The target is a RidA family protein from Pseudomonadota, and the binder is an antibody Fv with a heavy and a light chain.

Target sequence: MSIERLAGGARGRSRATIHDGRVYTVATAPDTNQNLAGQTAQTLAALDRNLADAGTDKSRILAATVYIVDIGEKDEMDAVWCEWIGPAKNWPQRACVCTGLAGDTLVEITLVAALPD

Starting binder, the first baseline, with residues numbered straight along each chain: VH: EVQLVESGGALVQPGRSLRLSCAASGFTLDGSISHWVRQAPGKGLEWVSGISILGYIKGYADSVKGRFTISRDNAKNSLYLQVNSLRAEDTALYYCVKQDIPYRRGGRLLPYFSYWGQGTLVTVSS VL: DIVMTQFPLSLPVTPGEPASISCRSSQSLLDDKGNTYLDWYLQKPGQSPQLLIYLVSNRASGVPDRFSGSGSGTDFTLKISRVEAEDVGVYYCMQSLENLTFGQGTRLEIK

Folding the sequences together gives this model.
Amino acid sequence: MSIERLAGGARGRSRATIHDGRVYTVATAPDTNQNLAGQTAQTLAALDRNLADAGTDKSRILAATVYIVDIGEKDEMDAVWCEWIGPAKNWPQRACVCTGLAGDTLVEITLVAALPD
Amino acid sequence: EVQLVESGGALVQPGRSLRLSCAASGFTLDGSISHWVRQAPGKGLEWVSGISILGYIKGYADSVKGRFTISRDNAKNSLYLQVNSLRAEDTALYYCVKQDIPYRRGGRLLPYFSYWGQGTLVTVSS
Amino acid sequence: DIVMTQFPLSLPVTPGEPASISCRSSQSLLDDKGNTYLDWYLQKPGQSPQLLIYLVSNRASGVPDRFSGSGSGTDFTLKISRVEAEDVGVYYCMQSLENLTFGQGTRLEIK
């Protein structure tokens, strides 16, 4: 099967890729002049758009990795994530790890979702 | 640098409607819990309505259910309260409130803030 | 809904004396992460409410150390060790576990 690619604004990478019934995508907050909760909200909104443009939604996420600059702030990110992801039937496998991120970015989230059957 | 500025309050007759606005600056409303709280002249504080971190969950006091609608416009960074079928008992100063989320670093609670605007006055007079 | 009951409702105090305000919630304000969502506010005449104490016992920035909060579960207390003229106003306890609910207010006055 061919690989479908959704264009993003960044050189050298796609906003999302689709292959074999799976969507691979990533986002950060477009506005980094806000705290971790605000950046998480914008990141998750961008992921909603990426998933919708790929023909799926957050109820079909299989796996996610959350990268945050400061692991001590994990609860702030989690408050936003838990409202976003909703009921337990929609919960993906997830890891949250601490790492350096570019510029003033506090959070970056990558995920894999299934296309509808 | 956090500011909340309410507007839209007016003197109106019973049964009329108003749209109250709250413009936020210094933070993004998306990712914050926000509320409307009112205070009738000479009276205490009464919670009116709240909107969750992402806006998925909205709450209303029993006294305003079915008449008031809270909403948030993330593009304009603004919180709204549509107040319909106004009654004399709705006369109050209406505050916009940002509720902080407590979080910890290394088990230690970080500073926690609560921000209130100056309020916008709604007067319902027959 | 969580009901907040506050007493006394009126508190005349001589300057330099201690003051104590009680607040009771209709259910526990403790969440599963160990936070107890009880805050205290002071509304000075003509002003918006100002946060004094958050999460039971933590003083907000700029609040003098003569203010202290305590309590657990459903019973909470705000204490002022030595009342000053600038402390005049209405004190509210507030829960934020489920929406917001305020006590009736305690009017502190200098007699």

Every structure and outcome below is a model's prediction, and none has been tested in the laboratory.

Q: What is the expected affinity change for the variant of the starting design with heavy-chain Leu54 to Gln, Tyr56 to Gly, Tyr103 to Arg and Arg105 to Thr?

A: A large decrease, so the baseline stays as it is. In the baseline, Leu54 and Tyr56 (CDR-H2) pack on the target's Glu83 and Trp84, and Leu54 also reaches Ala41 and Val80. In CDR-H3, Tyr103 packs on Glu76 and Arg105 forms a salt bridge with Asp70. The candidate gives no reliable pose, so its new contacts can't be read. It probably suffers from losing greasy, aromatic and charged groups together, but the four changes can't be told apart.

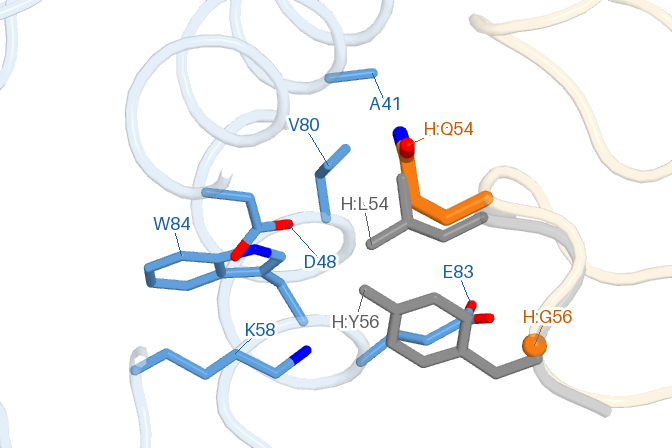
Heavy-chain Leu54 to Gln and Tyr56 to Gly, the variant laid onto the earlier design's pose, near target residues Ala41, Lys58, Val80, Glu83 and Trp84; old side chains are gray, new ones orange and the target's residues blue. These views use one predicted model apiece and draw its polar contacts as dashes; the text follows the consensus of the predictions, so the two can differ.

Q: Describe the change in predicted affinity resulting from heavy-chain Tyr56 to Val alone.

A: Predicted affinity falls a long way, and the baseline is kept. Tyr56 hydrogen-bonds to the target's Lys58, packs on Glu83 and Trp84, and makes a backbone hydrogen bond to Glu83. With Val, the model finds no placement it trusts. A likely reason is that Val is smaller, has no aromatic ring and has no side-chain group that can hydrogen-bond.

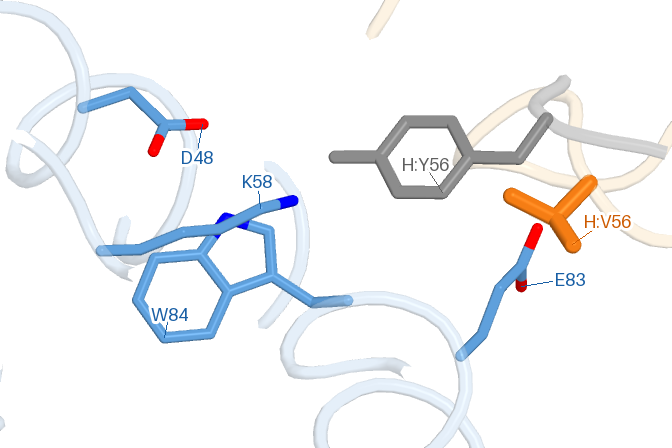
Heavy-chain Tyr56 to Val, with target residues Asp48, Lys58, Glu83 and Trp84.

Q: Is this binder improved by combining heavy-chain Gly31 to Arg, Tyr56 to Gly, Tyr103 to Phe and Arg105 to Glu?

A: It appears not; predicted binding worsens greatly, and the baseline is unchanged. Gly31, in CDR-H1, only grazes the target's Ala37 and Ala41, while Tyr56, Tyr103 and Arg105 have the contacts already described. Again there is no dependable pose to compare. Glu105 would put a negative charge where Arg105 had paired with the negative Asp70, which may contribute, though the share of each change is unknown.

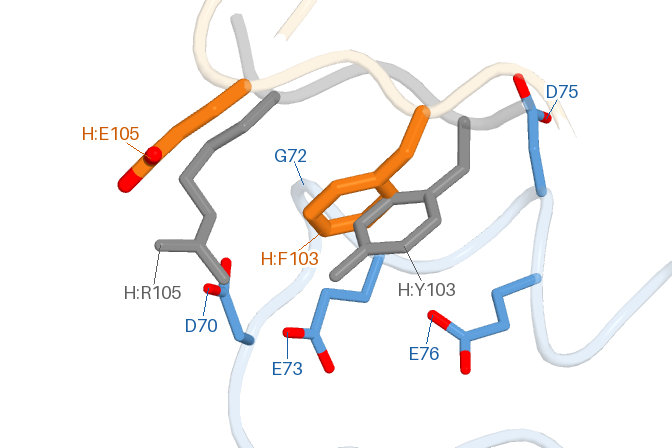
Heavy-chain Tyr103 to Phe and Arg105 to Glu, with target residues Asp70, Gly72, Glu73, Asp75 and Glu76.

Q: We would like to know, if possible, whether the heavy-chain Ile53 to Asp variant should be considered a downgrade from the baseline.

A: Yes, a steep downgrade by prediction, and it is not carried forward. Ile53, in CDR-H2, packs on the target's Ala79 and Val80, and its backbone hydrogen-bonds to Glu83. The candidate's pose is too uncertain to show what replaces these contacts. The inference is simple: a charged Asp is a poor partner for the nonpolar side chains that Ile53 covers.

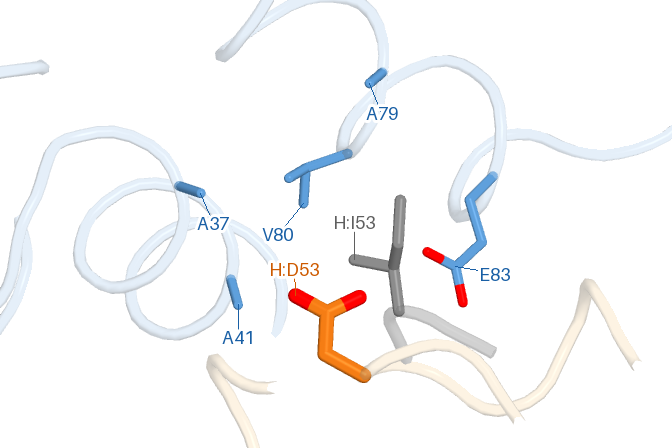
Heavy-chain Ile53 to Asp, with target residues Ala37, Ala41, Ala79, Val80 and Glu83.

Q: Determine whether the heavy-chain Ile101 to Leu variant retains, exceeds, or falls short of the predicted binding of the baseline.

A: It exceeds it, and Leu101 joins the baseline. This is not obvious from the residue itself: Ile101, in CDR-H3, packs on the target's Ala79, whereas Leu101 has no steady target contact. Elsewhere, light-chain Lys33 (CDR-L1) gains a salt bridge with the target's Asp75. That pairing of opposite charges may help, but the contacts explain the gain only in part.

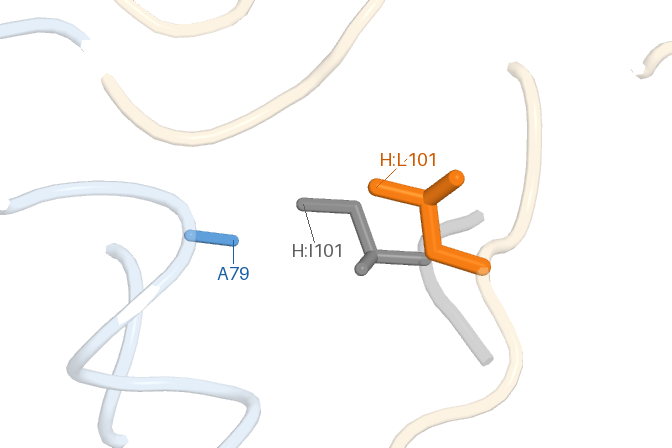
Heavy-chain Ile101 to Leu, with target residue Ala79.

Q: What is the expected affinity change when heavy-chain Leu29 to Asp is added to the new baseline?

A: A large decrease, so Leu29 stays. Leu29, in CDR-H1, has no steady target contact, while Asp29 hydrogen-bonds to and packs on the target's Asn35. Nearby Phe27 also gains packing on Asn33 and Gln34. Against that, Thr28 loses its hydrogen bond to Gln34, and light-chain Lys33 loses its salt bridge with Asp75. Added contacts clearly don't guarantee a better prediction. Perhaps the greasy Leu29 supports the loop itself, a role a charged Asp would fill badly.

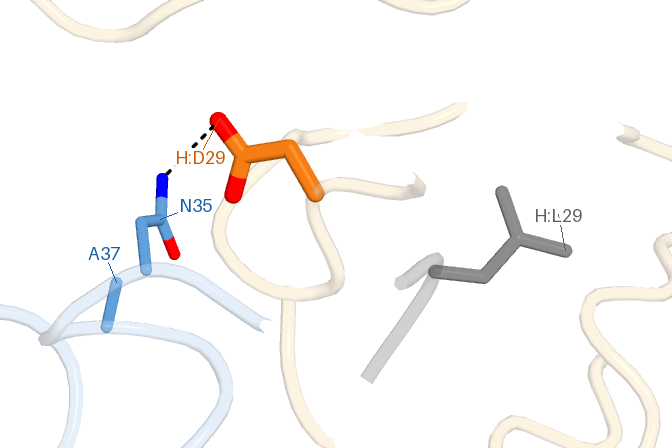
Heavy-chain Leu29 to Asp, the old binder laid onto the new pose, with target residues Asn35 and Ala37.

Q: Describe the change in predicted affinity resulting from heavy-chain Gly31 to Ala.

A: Predicted affinity rises, and Ala31 enters the baseline beside Leu101. Gly31 has only a glancing touch on the target's Ala37 and Ala41; Ala31 packs on Ala37. The hydrogen bond from heavy-chain Thr28 to Gln34 disappears, yet the candidate still comes out ahead. A plausible reason is that Ala's small methyl group adds a little nonpolar surface against another small nonpolar residue.

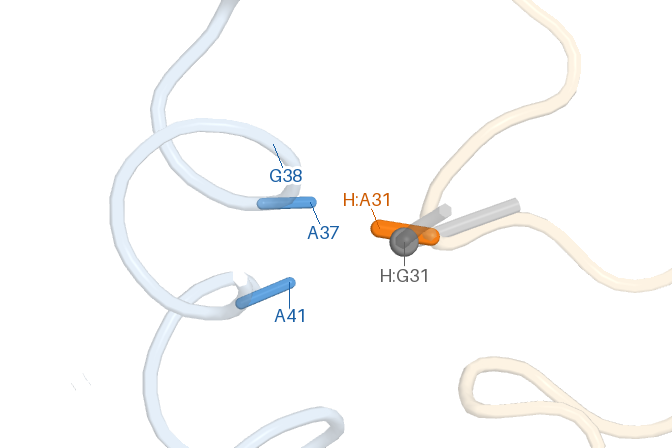
Heavy-chain Gly31 to Ala, with target residues Ala37, Gly38 and Ala41.

Q: Is this binder improved by heavy-chain Tyr103 to Phe on its own?

A: It appears not; the prediction is about the same, and Tyr103 remains in the baseline. Both Tyr103 and Phe103 pack on the target's Asp75, Glu76 and Ala79. Around them, the Arg104 backbone gains a hydrogen bond to Asp75 and Arg105 packs on Gly72, while light-chain Lys33 loses its salt bridge with Asp75. The two side chains differ only by a hydroxyl, so the shared aromatic ring probably does most of the work here.

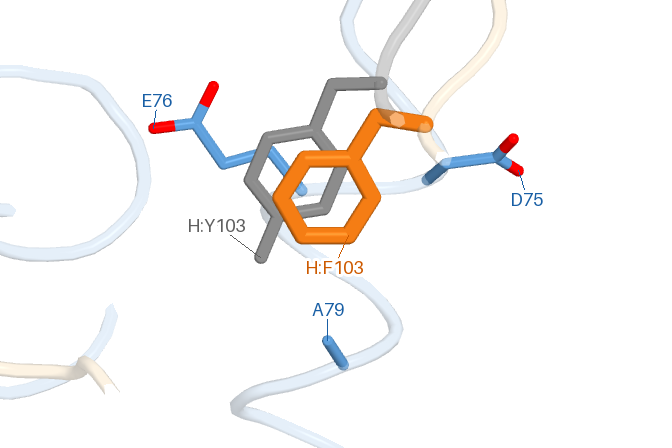
Heavy-chain Tyr103 to Phe, with target residues Asp75, Glu76 and Ala79.

Q: We would like to know, if possible, whether the heavy-chain Thr28 to Lys variant should be considered a downgrade from the baseline.

A: No, essentially a lateral move in the prediction, and the baseline keeps Thr28. In the current baseline Thr28, in CDR-H1, has no steady target contact. Lys28 packs on the target's Gln34, which its longer side chain may make possible, but that extra contact brings no clear predicted benefit.

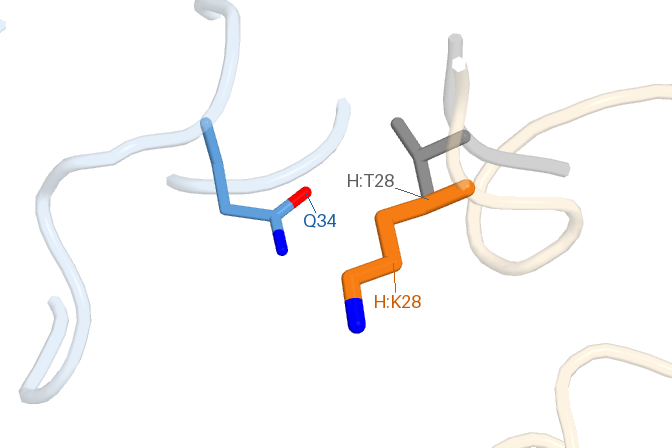
Heavy-chain Thr28 to Lys, with target residue Gln34.

Q: Determine whether heavy-chain Leu29 to Asp, now tried alongside Ala31, retains, exceeds, or falls short of the predicted binding of the baseline.

A: It falls far short, and Leu29 is kept. This time Asp29 merely grazes the target's Gln34 and Gly38. The Gly55 backbone gains a hydrogen bond to Glu83, but Ile53 no longer packs on Ala79 and light-chain Lys33 loses its salt bridge with Asp75. As Leu29 itself has no steady target contact, the harm may again come from placing a charge where the loop favors a greasy side chain.

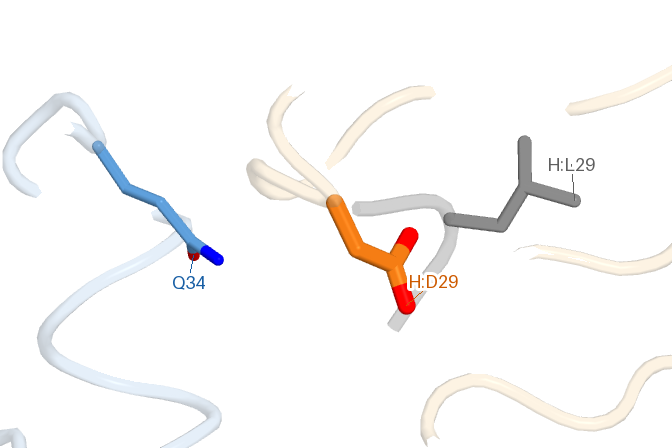
Heavy-chain Leu29 to Asp, the old binder laid onto the new pose, with target residue Gln34.

Q: What is the expected affinity change for the heavy-chain Arg105 to Tyr variant?

A: A large decrease, and Arg105 stays in the baseline. Its salt bridge with the target's Asp70 is gone, and Tyr105 only skims Asp70, Gly72 and Glu73. Other contacts go too: Ala31 with Ala37, Ile53 with Ala79, and Tyr103 with Asp75. The likeliest reason is that neutral Tyr can't replace a salt bridge, and in this pose it finds nothing firm instead.

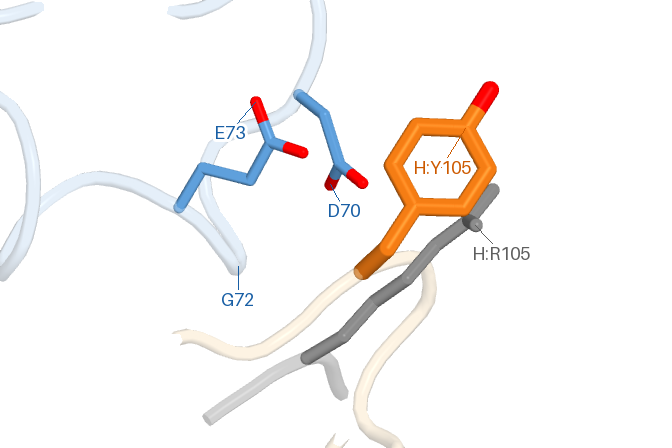
Heavy-chain Arg105 to Tyr, with target residues Asp70, Gly72 and Glu73.

Q: Describe the change in predicted affinity resulting from heavy-chain Gly55 to Tyr.

A: Predicted affinity falls sharply, and Gly55 is retained. Gly55 sits in CDR-H2 and lightly touches the target's Glu83; Tyr55 does just the same. The listed contacts therefore don't explain the drop. Tyr is far bulkier than Gly, so crowding is possible, but that remains a guess.

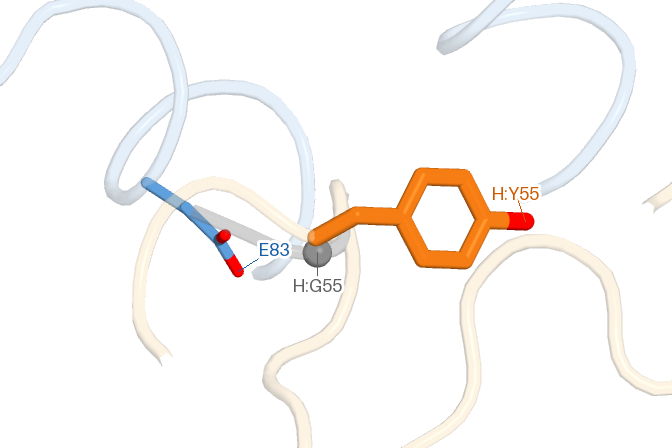
Heavy-chain Gly55 to Tyr, with target residue Glu83.

Q: Is this binder improved by heavy-chain Tyr56 to Val, now tested with Leu101 and Ala31 in place?

A: It appears not; predicted binding worsens, and Tyr56 is kept. Here the pose can be read. The hydrogen bond to the target's Lys58, the backbone hydrogen bond to Glu83 and the packing on Glu83 and Trp84 all vanish, leaving Val56 with a faint touch on Glu83. This fits the earlier inference that Val lacks the size and polar group the spot uses.

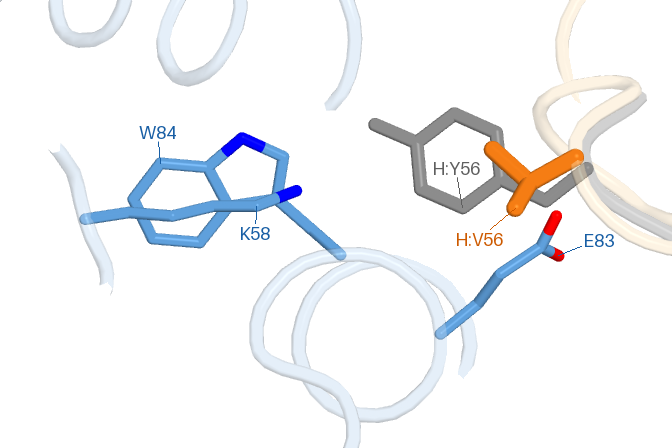
Heavy-chain Tyr56 to Val, with target residues Lys58, Glu83 and Trp84.

Q: We would like to know, if possible, whether combining heavy-chain Ser52 to Gly, Leu54 to Phe and Gly106 to Leu with light-chain Lys33 to Pro should be considered a downgrade from the baseline.

A: Yes, a severe one by prediction, and the baseline stands. Ser52 hydrogen-bonds to the target's Glu83, Leu54 packs across Ala41, Val80, Glu83 and Trp84, Gly106 brushes Gly72, and light-chain Lys33 pairs with Asp75. No trustworthy pose emerges for the candidate. Gly52 and Pro33 lack the polar or charged groups behind two of those contacts, which may matter, but no single change can be blamed.

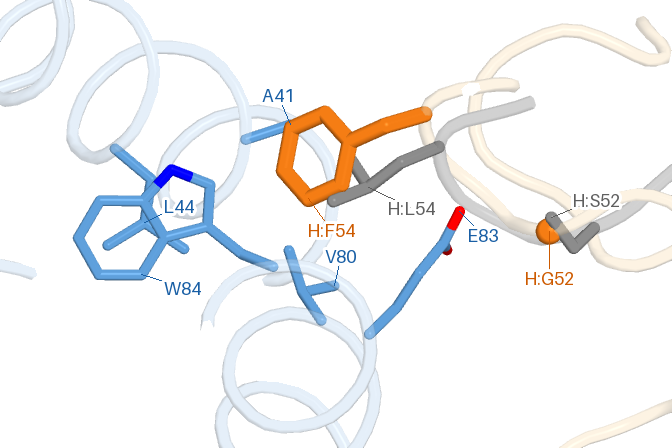
Heavy-chain Leu54 to Phe and Ser52 to Gly, with target residues Ala41, Leu44, Val80, Glu83 and Trp84.

Q: Determine whether the heavy-chain Tyr56 to His variant retains, exceeds, or falls short of the predicted binding of the baseline.

A: It falls short, and Tyr56 remains. His56 keeps the backbone hydrogen bond to the target's Glu83 but loses both the hydrogen bond to Lys58 and the packing on Glu83 and Trp84. His is aromatic and polar yet smaller than Tyr, so reduced reach is a reasonable inference. The backbone bond alone does not preserve the prediction.

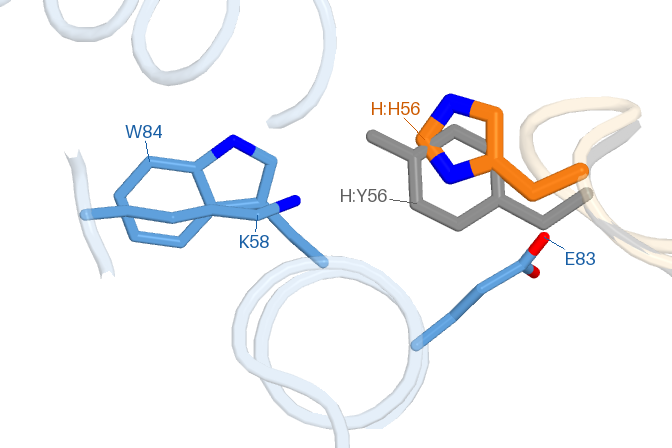
Heavy-chain Tyr56 to His, with target residues Lys58, Glu83 and Trp84.

Q: What is the expected affinity change for the variant with heavy-chain Ile53 to Arg, Leu54 to Lys, Arg105 to Tyr and Gly106 to Thr?

A: A large decrease, and none of the four is carried forward. Ile53 and Leu54 cover the target's nonpolar Ala79, Val80 and Ala41, Arg105 pairs with Asp70, and Gly106 lightly touches Gly72. The model offers no pose worth interpreting. Two positive charges replacing two greasy side chains may well be costly, although Arg105 to Tyr already scores far worse by itself.

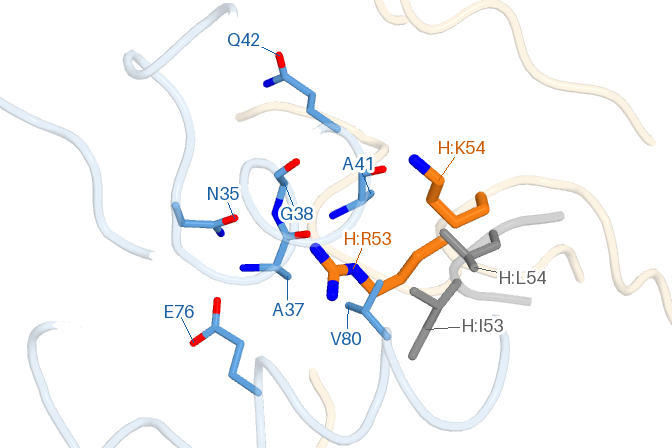
Heavy-chain Ile53 to Arg and Leu54 to Lys, the variant laid onto the earlier design's pose, with target residues Asn35, Ala37, Gly38, Ala41, Gln42, Glu76 and Val80.

Q: Describe the change in predicted affinity resulting from heavy-chain Thr28 to Lys, Tyr103 to Phe, Arg105 to Tyr and Gly106 to Ser together.

A: Predicted affinity rises, and all four changes enter the baseline. Lys28 packs on the target's Gln34, and Phe103 keeps the packing on Asp75, Glu76 and Ala79. Tyr105 now hydrogen-bonds to Asp70 and packs on Asp70, Gly72 and Glu73, while Ser106 and Gly72 bond backbone to backbone. The Arg104 backbone also bonds to Asp75. In exchange, Ile53 loses its packing on Val80 and light-chain Lys33 its salt bridge. Tyr's ring and hydroxyl may together make up for Arg's lost charge here, but Arg105 to Tyr alone did badly, so the gain seems to depend on the combination. Gly106 to Ser was never tried alone.

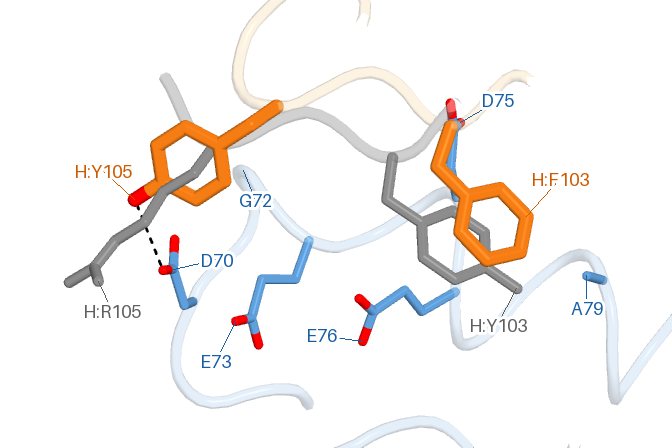
Heavy-chain Arg105 to Tyr and Tyr103 to Phe, with target residues Asp70, Gly72, Glu73, Asp75, Glu76 and Ala79.

The overall best is this latest baseline, predicted to be far better than the starting design. It carries heavy-chain Lys28, Ala31, Leu101, Phe103, Tyr105 and Ser106, with the light chain unchanged: VH: EVQLVESGGALVQPGRSLRLSCAASGFKLDASISHWVRQAPGKGLEWVSGISILGYIKGYADSVKGRFTISRDNAKNSLYLQVNSLRAEDTALYYCVKQDLPFRYSGRLLPYFSYWGQGTLVTVSS VL: DIVMTQFPLSLPVTPGEPASISCRSSQSLLDDKGNTYLDWYLQKPGQSPQLLIYLVSNRASGVPDRFSGSGSGTDFTLKISRVEAEDVGVYYCMQSLENLTFGQGTRLEIK

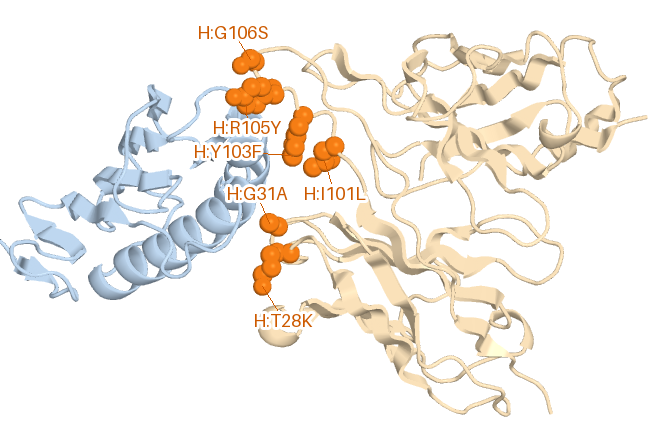
The whole final complex, with the target pale blue, the binder pale orange and the side chains that differ from the start shown as orange spheres.

Q: What does this target want from a binder, as far as the predictions show?

A: They favor a CDR-H2 that is greasy at its center and aromatic beside it. Heavy-chain Ile53 and Leu54 cover the target's Ala41, Ala79, Val80 and Trp84. A charge at 53 is best avoided, as Asp alone does great harm; at 54, Gln, Phe and Lys appear only in failing combinations, so the case for Leu is weaker. Position 56 wants Tyr, since both Val and His are predicted to be worse. Ser52 offers a hydrogen bond to Glu83, though its worth was never isolated, and Gly55 should stay small rather than become Tyr.

In CDR-H1, the predictions favor a small Ala at 31 and a greasy Leu at 29, where Asp fails twice. Position 28 tolerates Thr or Lys.

In CDR-H3, Leu is preferred to Ile at 101, for reasons the contacts leave partly open. An aromatic ring suits 103, with Tyr and Phe about equal. Position 105 should engage Asp70, either through Arg's charge or through Tyr when its neighbors change too; Tyr alone is risky, and Thr and Glu appear only in failing sets. Ser at 106 belongs to the successful combination, but its own effect is unknown. The light-chain Lys33 salt bridge with Asp75 looks dispensable, since the final design lacks it.